# A nanobody against an EFTu/EF1A C-terminal domain-containing protein

The surface covered by this nanobody was built largely of strands, with hydrophobic side chains lying beside aspartate, asparagine and threonine. It belonged to the target, a translation elongation factor EFTu/EF1A C-terminal domain-containing protein from Strongyloidea. All structures and effects on binding described here were computed, not measured.

Target sequence: MALMSVSSKPLCCHRFVASLFLLSHSASHICVGFQATVCIGSVRQTAAIVDMDRPFLEQGKWATVMFELMSAPEHIRSGTPLILRQGRTKGMGEVINVIED

Starting nanobody: QVQLQESGGGLVQAGGSLTLSCAVSGLRRRIYAMGWFRQAPGKEREFVAAINVAIGRTYYTDSVKGRFTISRDNAKNTVFLQMNSLKPEDTAVYYCAADTKLRLRGLNKESDYSYWGQGTQVTVSS

Structure prediction before any mutation:
Amino acid sequence: MALMSVSSKPLCCHRFVASLFLLSHSASHICVGFQATVCIGSVRQTAAIVDMDRPFLEQGKWATVMFELMSAPEHIRSGTPLILRQGRTKGMGEVINVIED
Amino acid sequence: QVQLQESGGGLVQAGGSLTLSCAVSGLRRRIYAMGWFRQAPGKEREFVAAINVAIGRTYYTDSVKGRFTISRDNAKNTVFLQMNSLKPEDTAVYYCAADTKLRLRGLNKESDYSYWGQGTQVTVSS
């Protein structure tokens, strides 16, 4: 019965999957455990990387990344642009899928 | 109760085609992985194909690449395995598997899946 409706509506979640391009970073790469502020529409919160489709993400490269929100669940819609920022670290991407609470 | 129901197995001549399907019912959580495994007589169960539902990525064991295609019905929790150019070596019981944990890597191991079907026999005669 259920259709692909989750991709078109915001869902309350602690975790979501996004594409991420690392624009700049003060170290050589980021990996699981890295924390940064994510901005997704009106959502602005610290999130941790809890999984990736590669071991490391270097500046100038893409990865598929699972984020976990560190404070509170948020309503997030697939397809929404994502900005990642922490100090000198900057990234951009897009929410791909949301893991509903 | 969660149930995975395979169908589409049977007897086919070498070079022929079959389509297996697997429908998942009774599961209250979203499925993020679906896959097929097979077990030939006297052998260990082996990975055949999988799809990562969240990102649409598919995976195949080397021996079936180019001949088998895994796909999913987006409207239902149903996965398909289109098997073309069948060989006697493809004879096995085929098992459907599913999991509700989203993983960005893996999906080719039995331990990646929590839910399993009872299997459907595929027999390829020479």

Numbering runs sequentially along each chain, without an antibody numbering scheme. Each candidate was made from, and compared with, the best design up to that point, called the parent sequence.

## L102F/R103I/R105L

In the binder's CDR3, Leu102 rested on target Val17, Met66 and Ile99, Arg103 grazed target Asp51, and Arg105 lay against target Asp53. Introducing L102F/R103I/R105L brought a decline in predicted binding. No reliable pose emerged. Removing two positive charges near aspartates may have hurt, as may the bulkier ring, but the effects could not be separated.

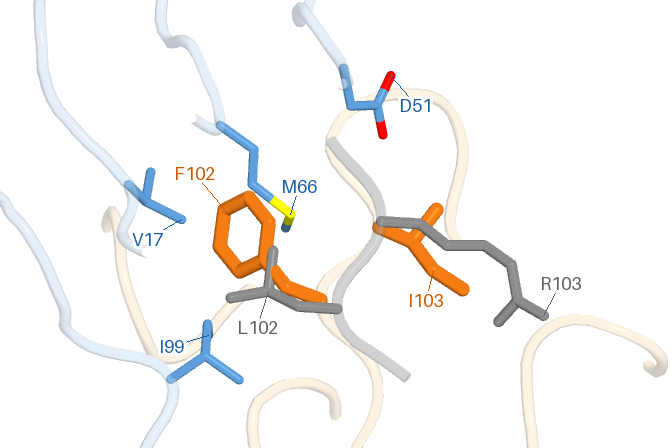
L102F and R103I near target Val17, Asp51, Met66 and Ile99, with old side chains gray, new ones orange and target residues blue. In every panel, a dashed line is a polar contact in that particular model; the discussion ignores those that don't recur across predictions.

## Y32F/A54M/R105Y

Binder Tyr32 in CDR1 brushed target Ile99, Ala54 in CDR2 met target Asn97 through packing and a backbone hydrogen bond, and Arg105 touched target Asp53. In the Y32F/A54M/R105Y variant, the modelled interaction was weakened. The binder could not be placed with confidence, and with all three loops altered, the cause remained open.

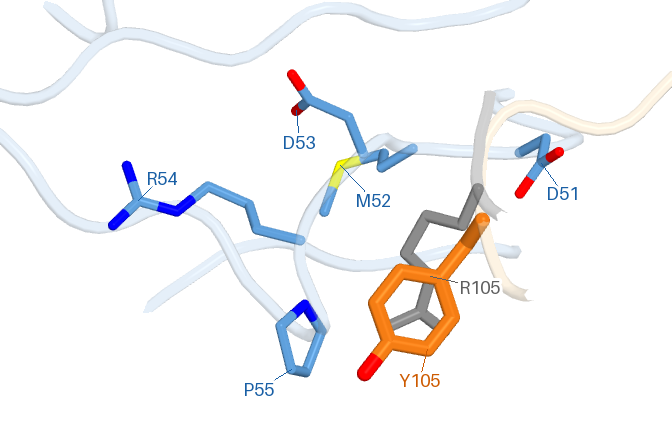
R105Y beside the target stretch from Asp51 to Pro55.

## R57P

Arg57 in the binder's CDR2 formed a salt bridge with target Asp53. For predicted binding, R57P was essentially inconsequential, and the parent sequence was kept. Pro57 made no lasting target contact. The bridge apparently contributed little in this design, as is common when charged pairs compete with water.

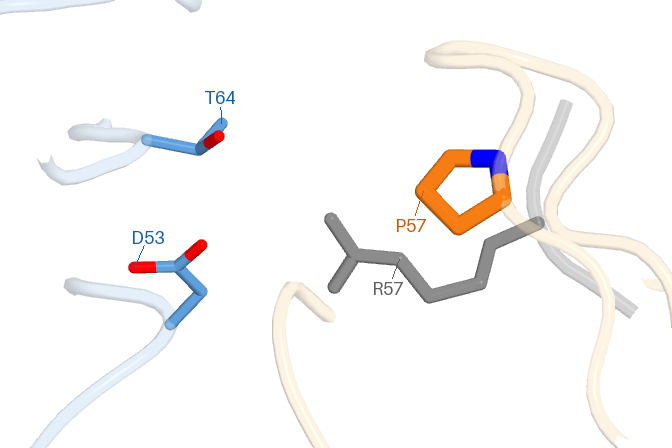
R57P with target Asp53 and Thr64.

## Y32L/I55M/L102M

Binder Tyr32 skimmed target Ile99, Ile55 in CDR2 lightly touched target Val17, Thr64 and Ile96, and Leu102 packed against target Val17, Met66 and Ile99. Variant Y32L/I55M/L102M was predicted to lower affinity. It had no dependable pose. All three replacements were hydrophobic, which suggested that side-chain shape mattered as well as oiliness.

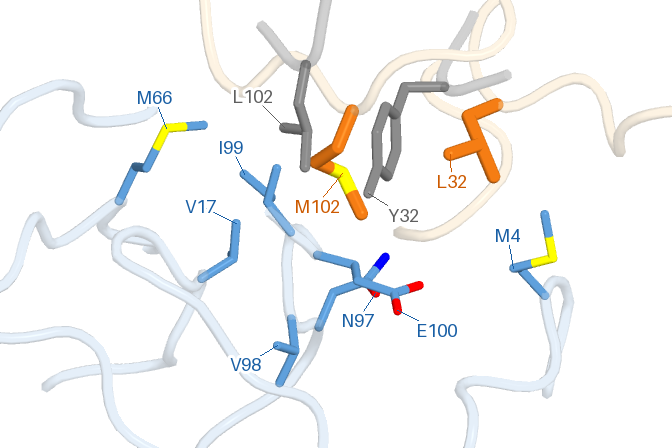
L102M and Y32L near target Met4, Val17, Met66 and Asn97 to Glu100.

## R30Q/Y32I

In the binder's CDR1, Arg30 had only glancing contact with target Asn97 and Val98, as did Tyr32 with target Ile99. Introducing R30Q/Y32I produced no real shift in computed binding, so neither substitution was kept. The binder adopted a different pose, with Gln30 against target Met4 and Ile32 against target Ile99. These contacts seemingly offered no net advantage.

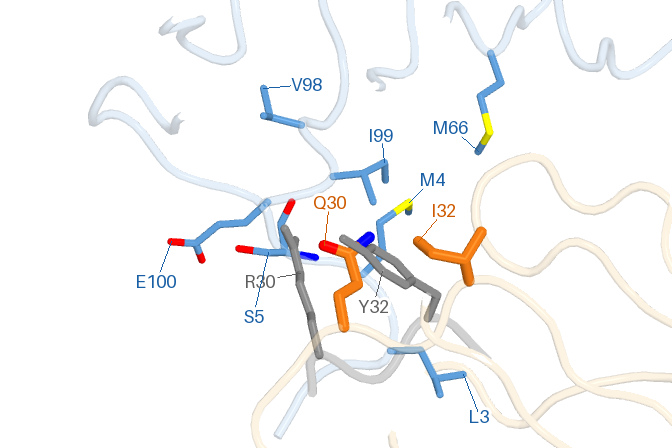
R30Q and Y32I near target Leu3, Met4, Met66 and Ile99.

## Y32M/I55V/R105K

Binder Tyr32 and Ile55 lay at the fringes of target Ile99 and of target Val17, Thr64 and Ile96, respectively, while Arg105 leaned on target Asp53. In the Y32M/I55V/R105K variant, the predicted interaction was weakened. No convincing pose was found. Lysine preserved the positive charge, but that was not enough in this combination.

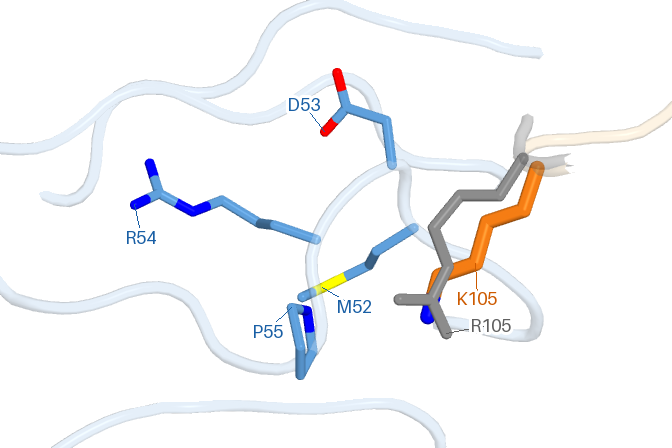
R105K, with the variant laid onto the parent's pose, beside target Met52 to Pro55.

## L27W/R30S/A54F

Binder Leu27 in CDR1 had no stable target contact, Arg30 grazed target Asn97 and Val98, and Ala54 packed and hydrogen-bonded with target Asn97. For predicted binding, L27W/R30S/A54F was beneficial, and this candidate became the parent sequence.

The pose shifted. Phe54 kept the backbone hydrogen bond and spread across target Val17, Asn97, Val98 and Ile99, while binder Leu102 lost target Val17. Neither Trp27 nor Ser30 steadily touched the target. The ring's coverage of hydrophobic surface was a plausible explanation, although A54F was not tested alone.

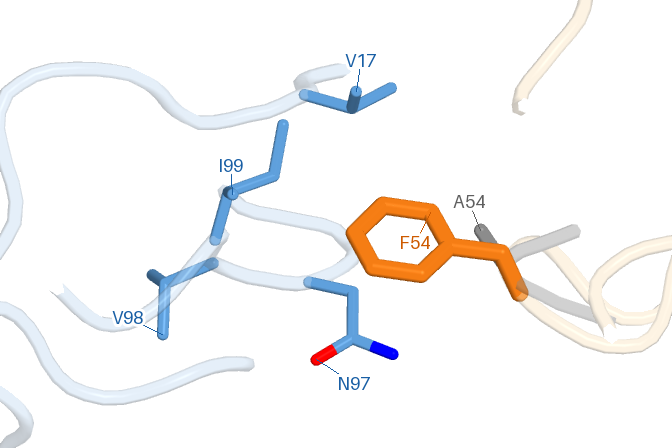
A54F with target Val17, Asn97, Val98 and Ile99.

## F54I/L102V

Binder Phe54 covered target Val17 and Asn97 to Ile99, and Leu102 sat on target Met66 and Ile99. Variant F54I/L102V was computed to be affinity-lowering. In a shifted pose, Val102 kept both partners, but Ile54 reached only target Val17 and Asn97 and lacked the backbone hydrogen bond. Binder Leu104 gained a backbone bond to target Asp51, while Ile55 lost target Ile96 and Arg57 lost a hydrogen bond to target Thr64. The two smaller side chains probably filled the interface less well.

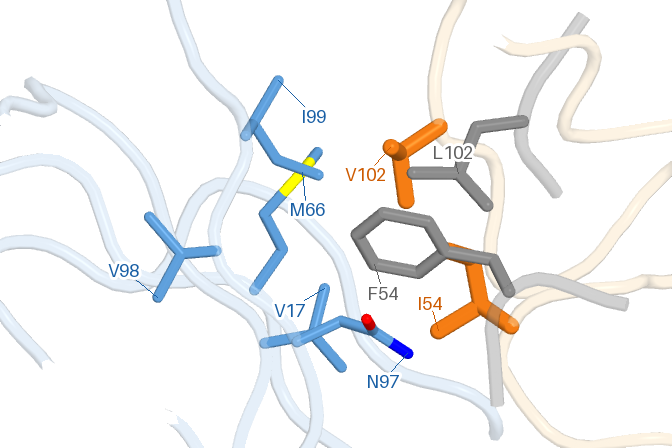
F54I and L102V with target Val17, Met66 and Asn97 to Ile99.

## F54Q/L104K

Binder Phe54 lay over target Val17 and Asn97 to Ile99, while Leu104 in CDR3 nestled among target Val17, Asp51 to Asp53 and Thr64 to Met66. Introducing F54Q/L104K led to a decline in predicted binding.

The binder moved, and Lys104 merely brushed target Val50. Gln54 hydrogen-bonded to target Asn97 and the Leu3 backbone, and packed on target Met66 and Ile99. Other contacts formed, but binder Ile55 and Arg57 lost their hold on target Ile96, Asp53 and Thr64. The new polar bonds apparently could not repay the loss of two hydrophobic anchors.

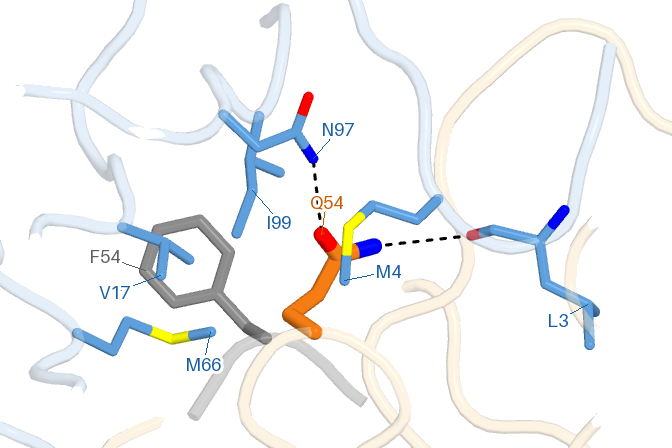
F54Q, with the parent laid onto the new pose, near target Leu3, Val17, Met66, Asn97 and Ile99.

## L102V

Binder Leu102 packed against target Met66 and Ile99. In the L102V variant, the modelled interaction was weakened. Valine touched the same two residues, so the contacts did not explain the result, though a shorter side chain may have fitted less snugly. This substitution could therefore have accounted for some of the decline with F54I/L102V.

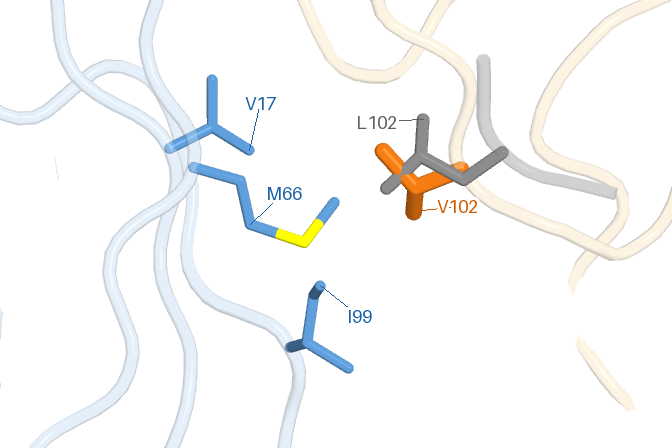
L102V with target Val17, Met66 and Ile99.

## I55T

Binder Ile55 now rested on target Thr64 and Ile96. For predicted binding, I55T was severely harmful. The complex no longer had a reliable pose. Threonine retains isoleucine's branching but is smaller and carries a hydroxyl, so hydrophobic bulk against target Ile96 was probably what this position needed.

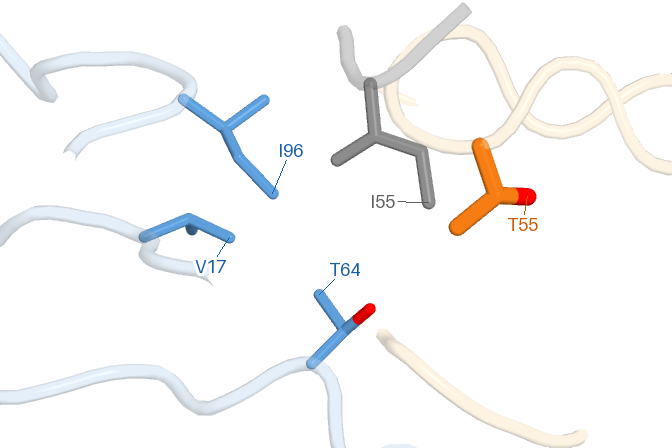
I55T with target Val17, Thr64 and Ile96.

## F54V

Binder Phe54 spanned target Val17, Asn97, Val98 and Ile99, with a backbone hydrogen bond to Asn97. Variant F54V was predicted to lower affinity sharply. No trustworthy pose remained. Lost ring coverage was a likely factor, but size could not be the whole story, because alanine had supported a pose in the starting design. Branching next to the backbone, shared by valine and isoleucine, may also have fitted poorly.

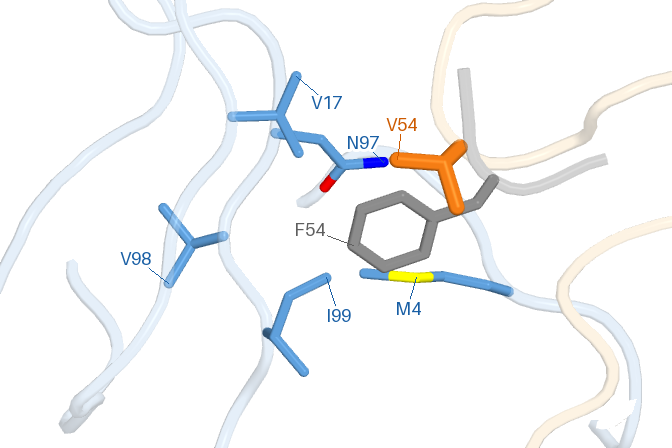
F54V with target Met4, Val17 and Asn97 to Ile99.

## W27H/R28T

Neither Trp27 nor Arg28 in the binder's CDR1 held steady contact with the target. Introducing W27H/R28T gave an improvement in predicted binding, and both substitutions were carried forward.

His27 still had no stable partner, but Thr28 lightly touched target Met1 to Met4. Binder framework residue Asn77 gained a hydrogen bond to the target's Met1 backbone and packed on its Ala2, while binder Ile55 lost target Thr64. Together, the smaller side chains may have let the target's N-terminus settle against the nanobody.

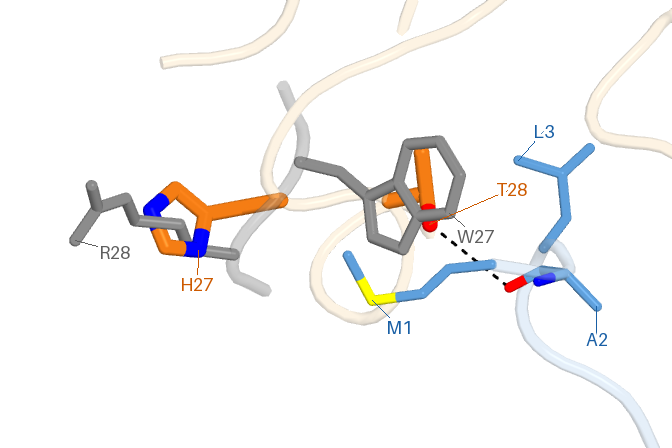
R28T and W27H, with the parent laid onto the new pose, near target Met1, Ala2 and Leu3.

## I31L/R57N

Binder Ile31 in CDR1 packed on target Leu3, and Arg57 made a salt bridge with target Asp53 and a hydrogen bond to target Thr64. In the I31L/R57N variant, the computed interaction was weakened. Neither new residue kept a steady contact, and binder Asn77 lost its bonds to the backbone of target Met1 and Leu3. A loosened N-terminus was a plausible cause, given the earlier tolerance of R57P, but that result came from a different parent sequence.

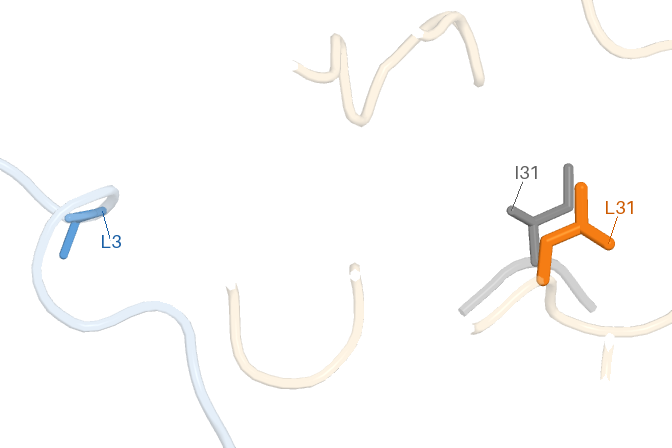
I31L beside target Leu3.

## V53L

Val53 in the binder's CDR2 touched target Met4. For predicted binding, V53L was beneficial, and the candidate became the parent sequence. Leu53 reached both target Leu3 and Met4, and binder Thr28 and Asn77 also gained packing on target Leu3. The longer side chain probably helped complete a hydrophobic cradle for the N-terminal segment.

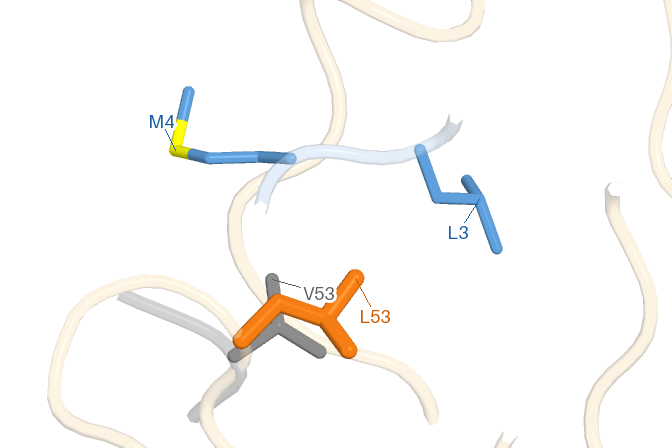
V53L with target Leu3 and Met4.

## L102V/L104R/R105Y

Binder Leu102 lay on target Met66 and Ile99, Leu104 among target Val17, Asp51 to Asp53, Thr64 and Val65, and Arg105 against target Asp53. Variant L102V/L104R/R105Y was predicted to be strongly affinity-lowering. It yielded no reliable pose. L102V had already been unfavorable alone, and arginine at 104, like lysine, may have suited that close-packed site poorly despite the nearby aspartates.

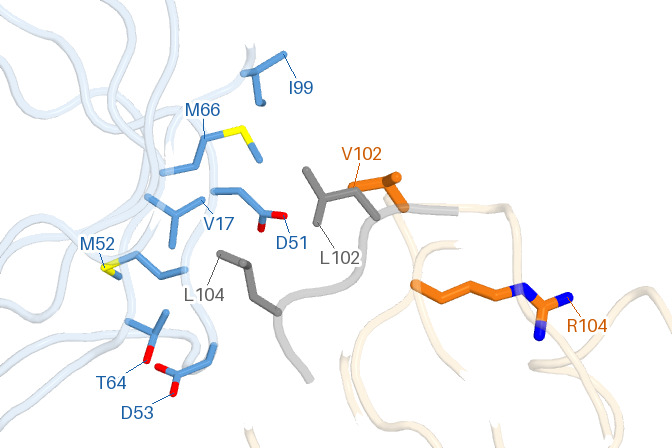
L104R and L102V, with the variant laid onto the parent's pose, near target Val17, Asp51 to Asp53, Thr64, Met66 and Ile99.

## Y32E/R57F

Binder Tyr32 by now packed on target Met4, and Arg57 hydrogen-bonded to target Thr64. Introducing Y32E/R57F caused a steep decline in predicted binding. The binder could not be positioned with confidence. A carboxylate beside methionine or a ring in place of a hydrogen-bond donor could each have been responsible.

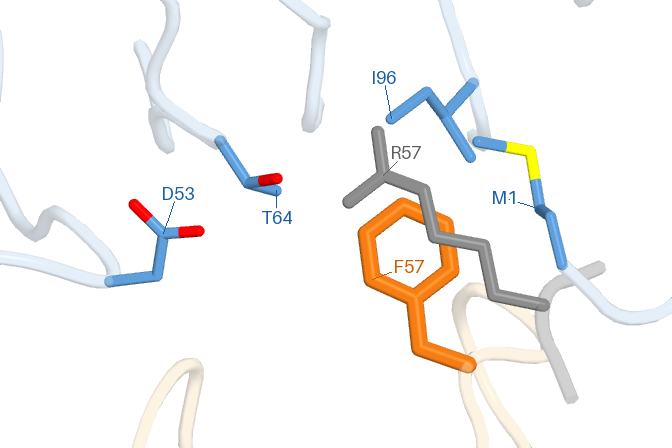
R57F near target Met1, Asp53, Thr64 and Ile96.

## The resulting design

The best design was the V53L candidate, which differed from the start by L27H/R28T/R30S/V53L/A54F. Its predicted binding was far better, and its interface was modelled with confidence.

Final sequence: QVQLQESGGGLVQAGGSLTLSCAVSGHTRSIYAMGWFRQAPGKEREFVAAINLFIGRTYYTDSVKGRFTISRDNAKNTVFLQMNSLKPEDTAVYYCAADTKLRLRGLNKESDYSYWGQGTQVTVSS

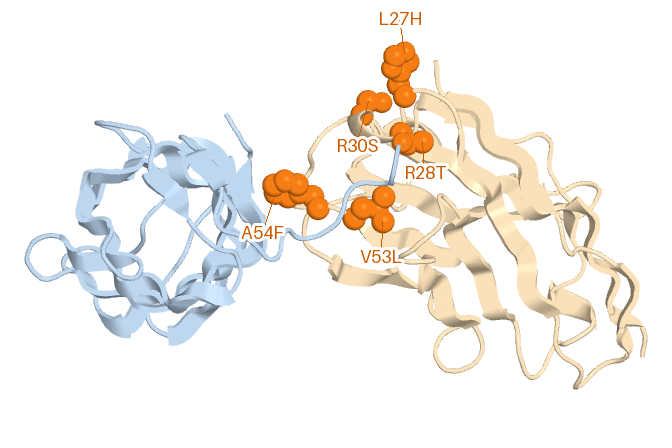
The whole final complex, with the target pale blue, the binder pale orange and side chains that differ from the start as orange spheres.

## What the target wanted from a binder

The predictions favored hydrophobic side chains of particular shapes on the target's strands. Binder Phe54 covered target Val17 and Asn97 to Ile99, and Ile55 met target Ile96. Binder Leu102 lay on target Met66 and Ile99, while Leu104 filled the site between target Val17, Asp51 to Asp53, Thr64 and Val65.

They also favored a cradle for the target's N-terminus. Binder Val24, Thr28, Ile31, Tyr32 and Leu53 packed around target Leu3 and Met4, while Thr28 and framework Arg72 and Asn77 hydrogen-bonded to the segment's backbone.

The clearest substitutions to avoid were valine at binder positions 54 or 102 and threonine at 55, each predicted to weaken binding on its own. Positive charge at 104 and replacement of Arg105 were disfavored too, though only in combinations. The salt bridge from binder Arg57 appeared dispensable at the start, and the predictions gave more consistent support to well-fitted hydrophobic packing.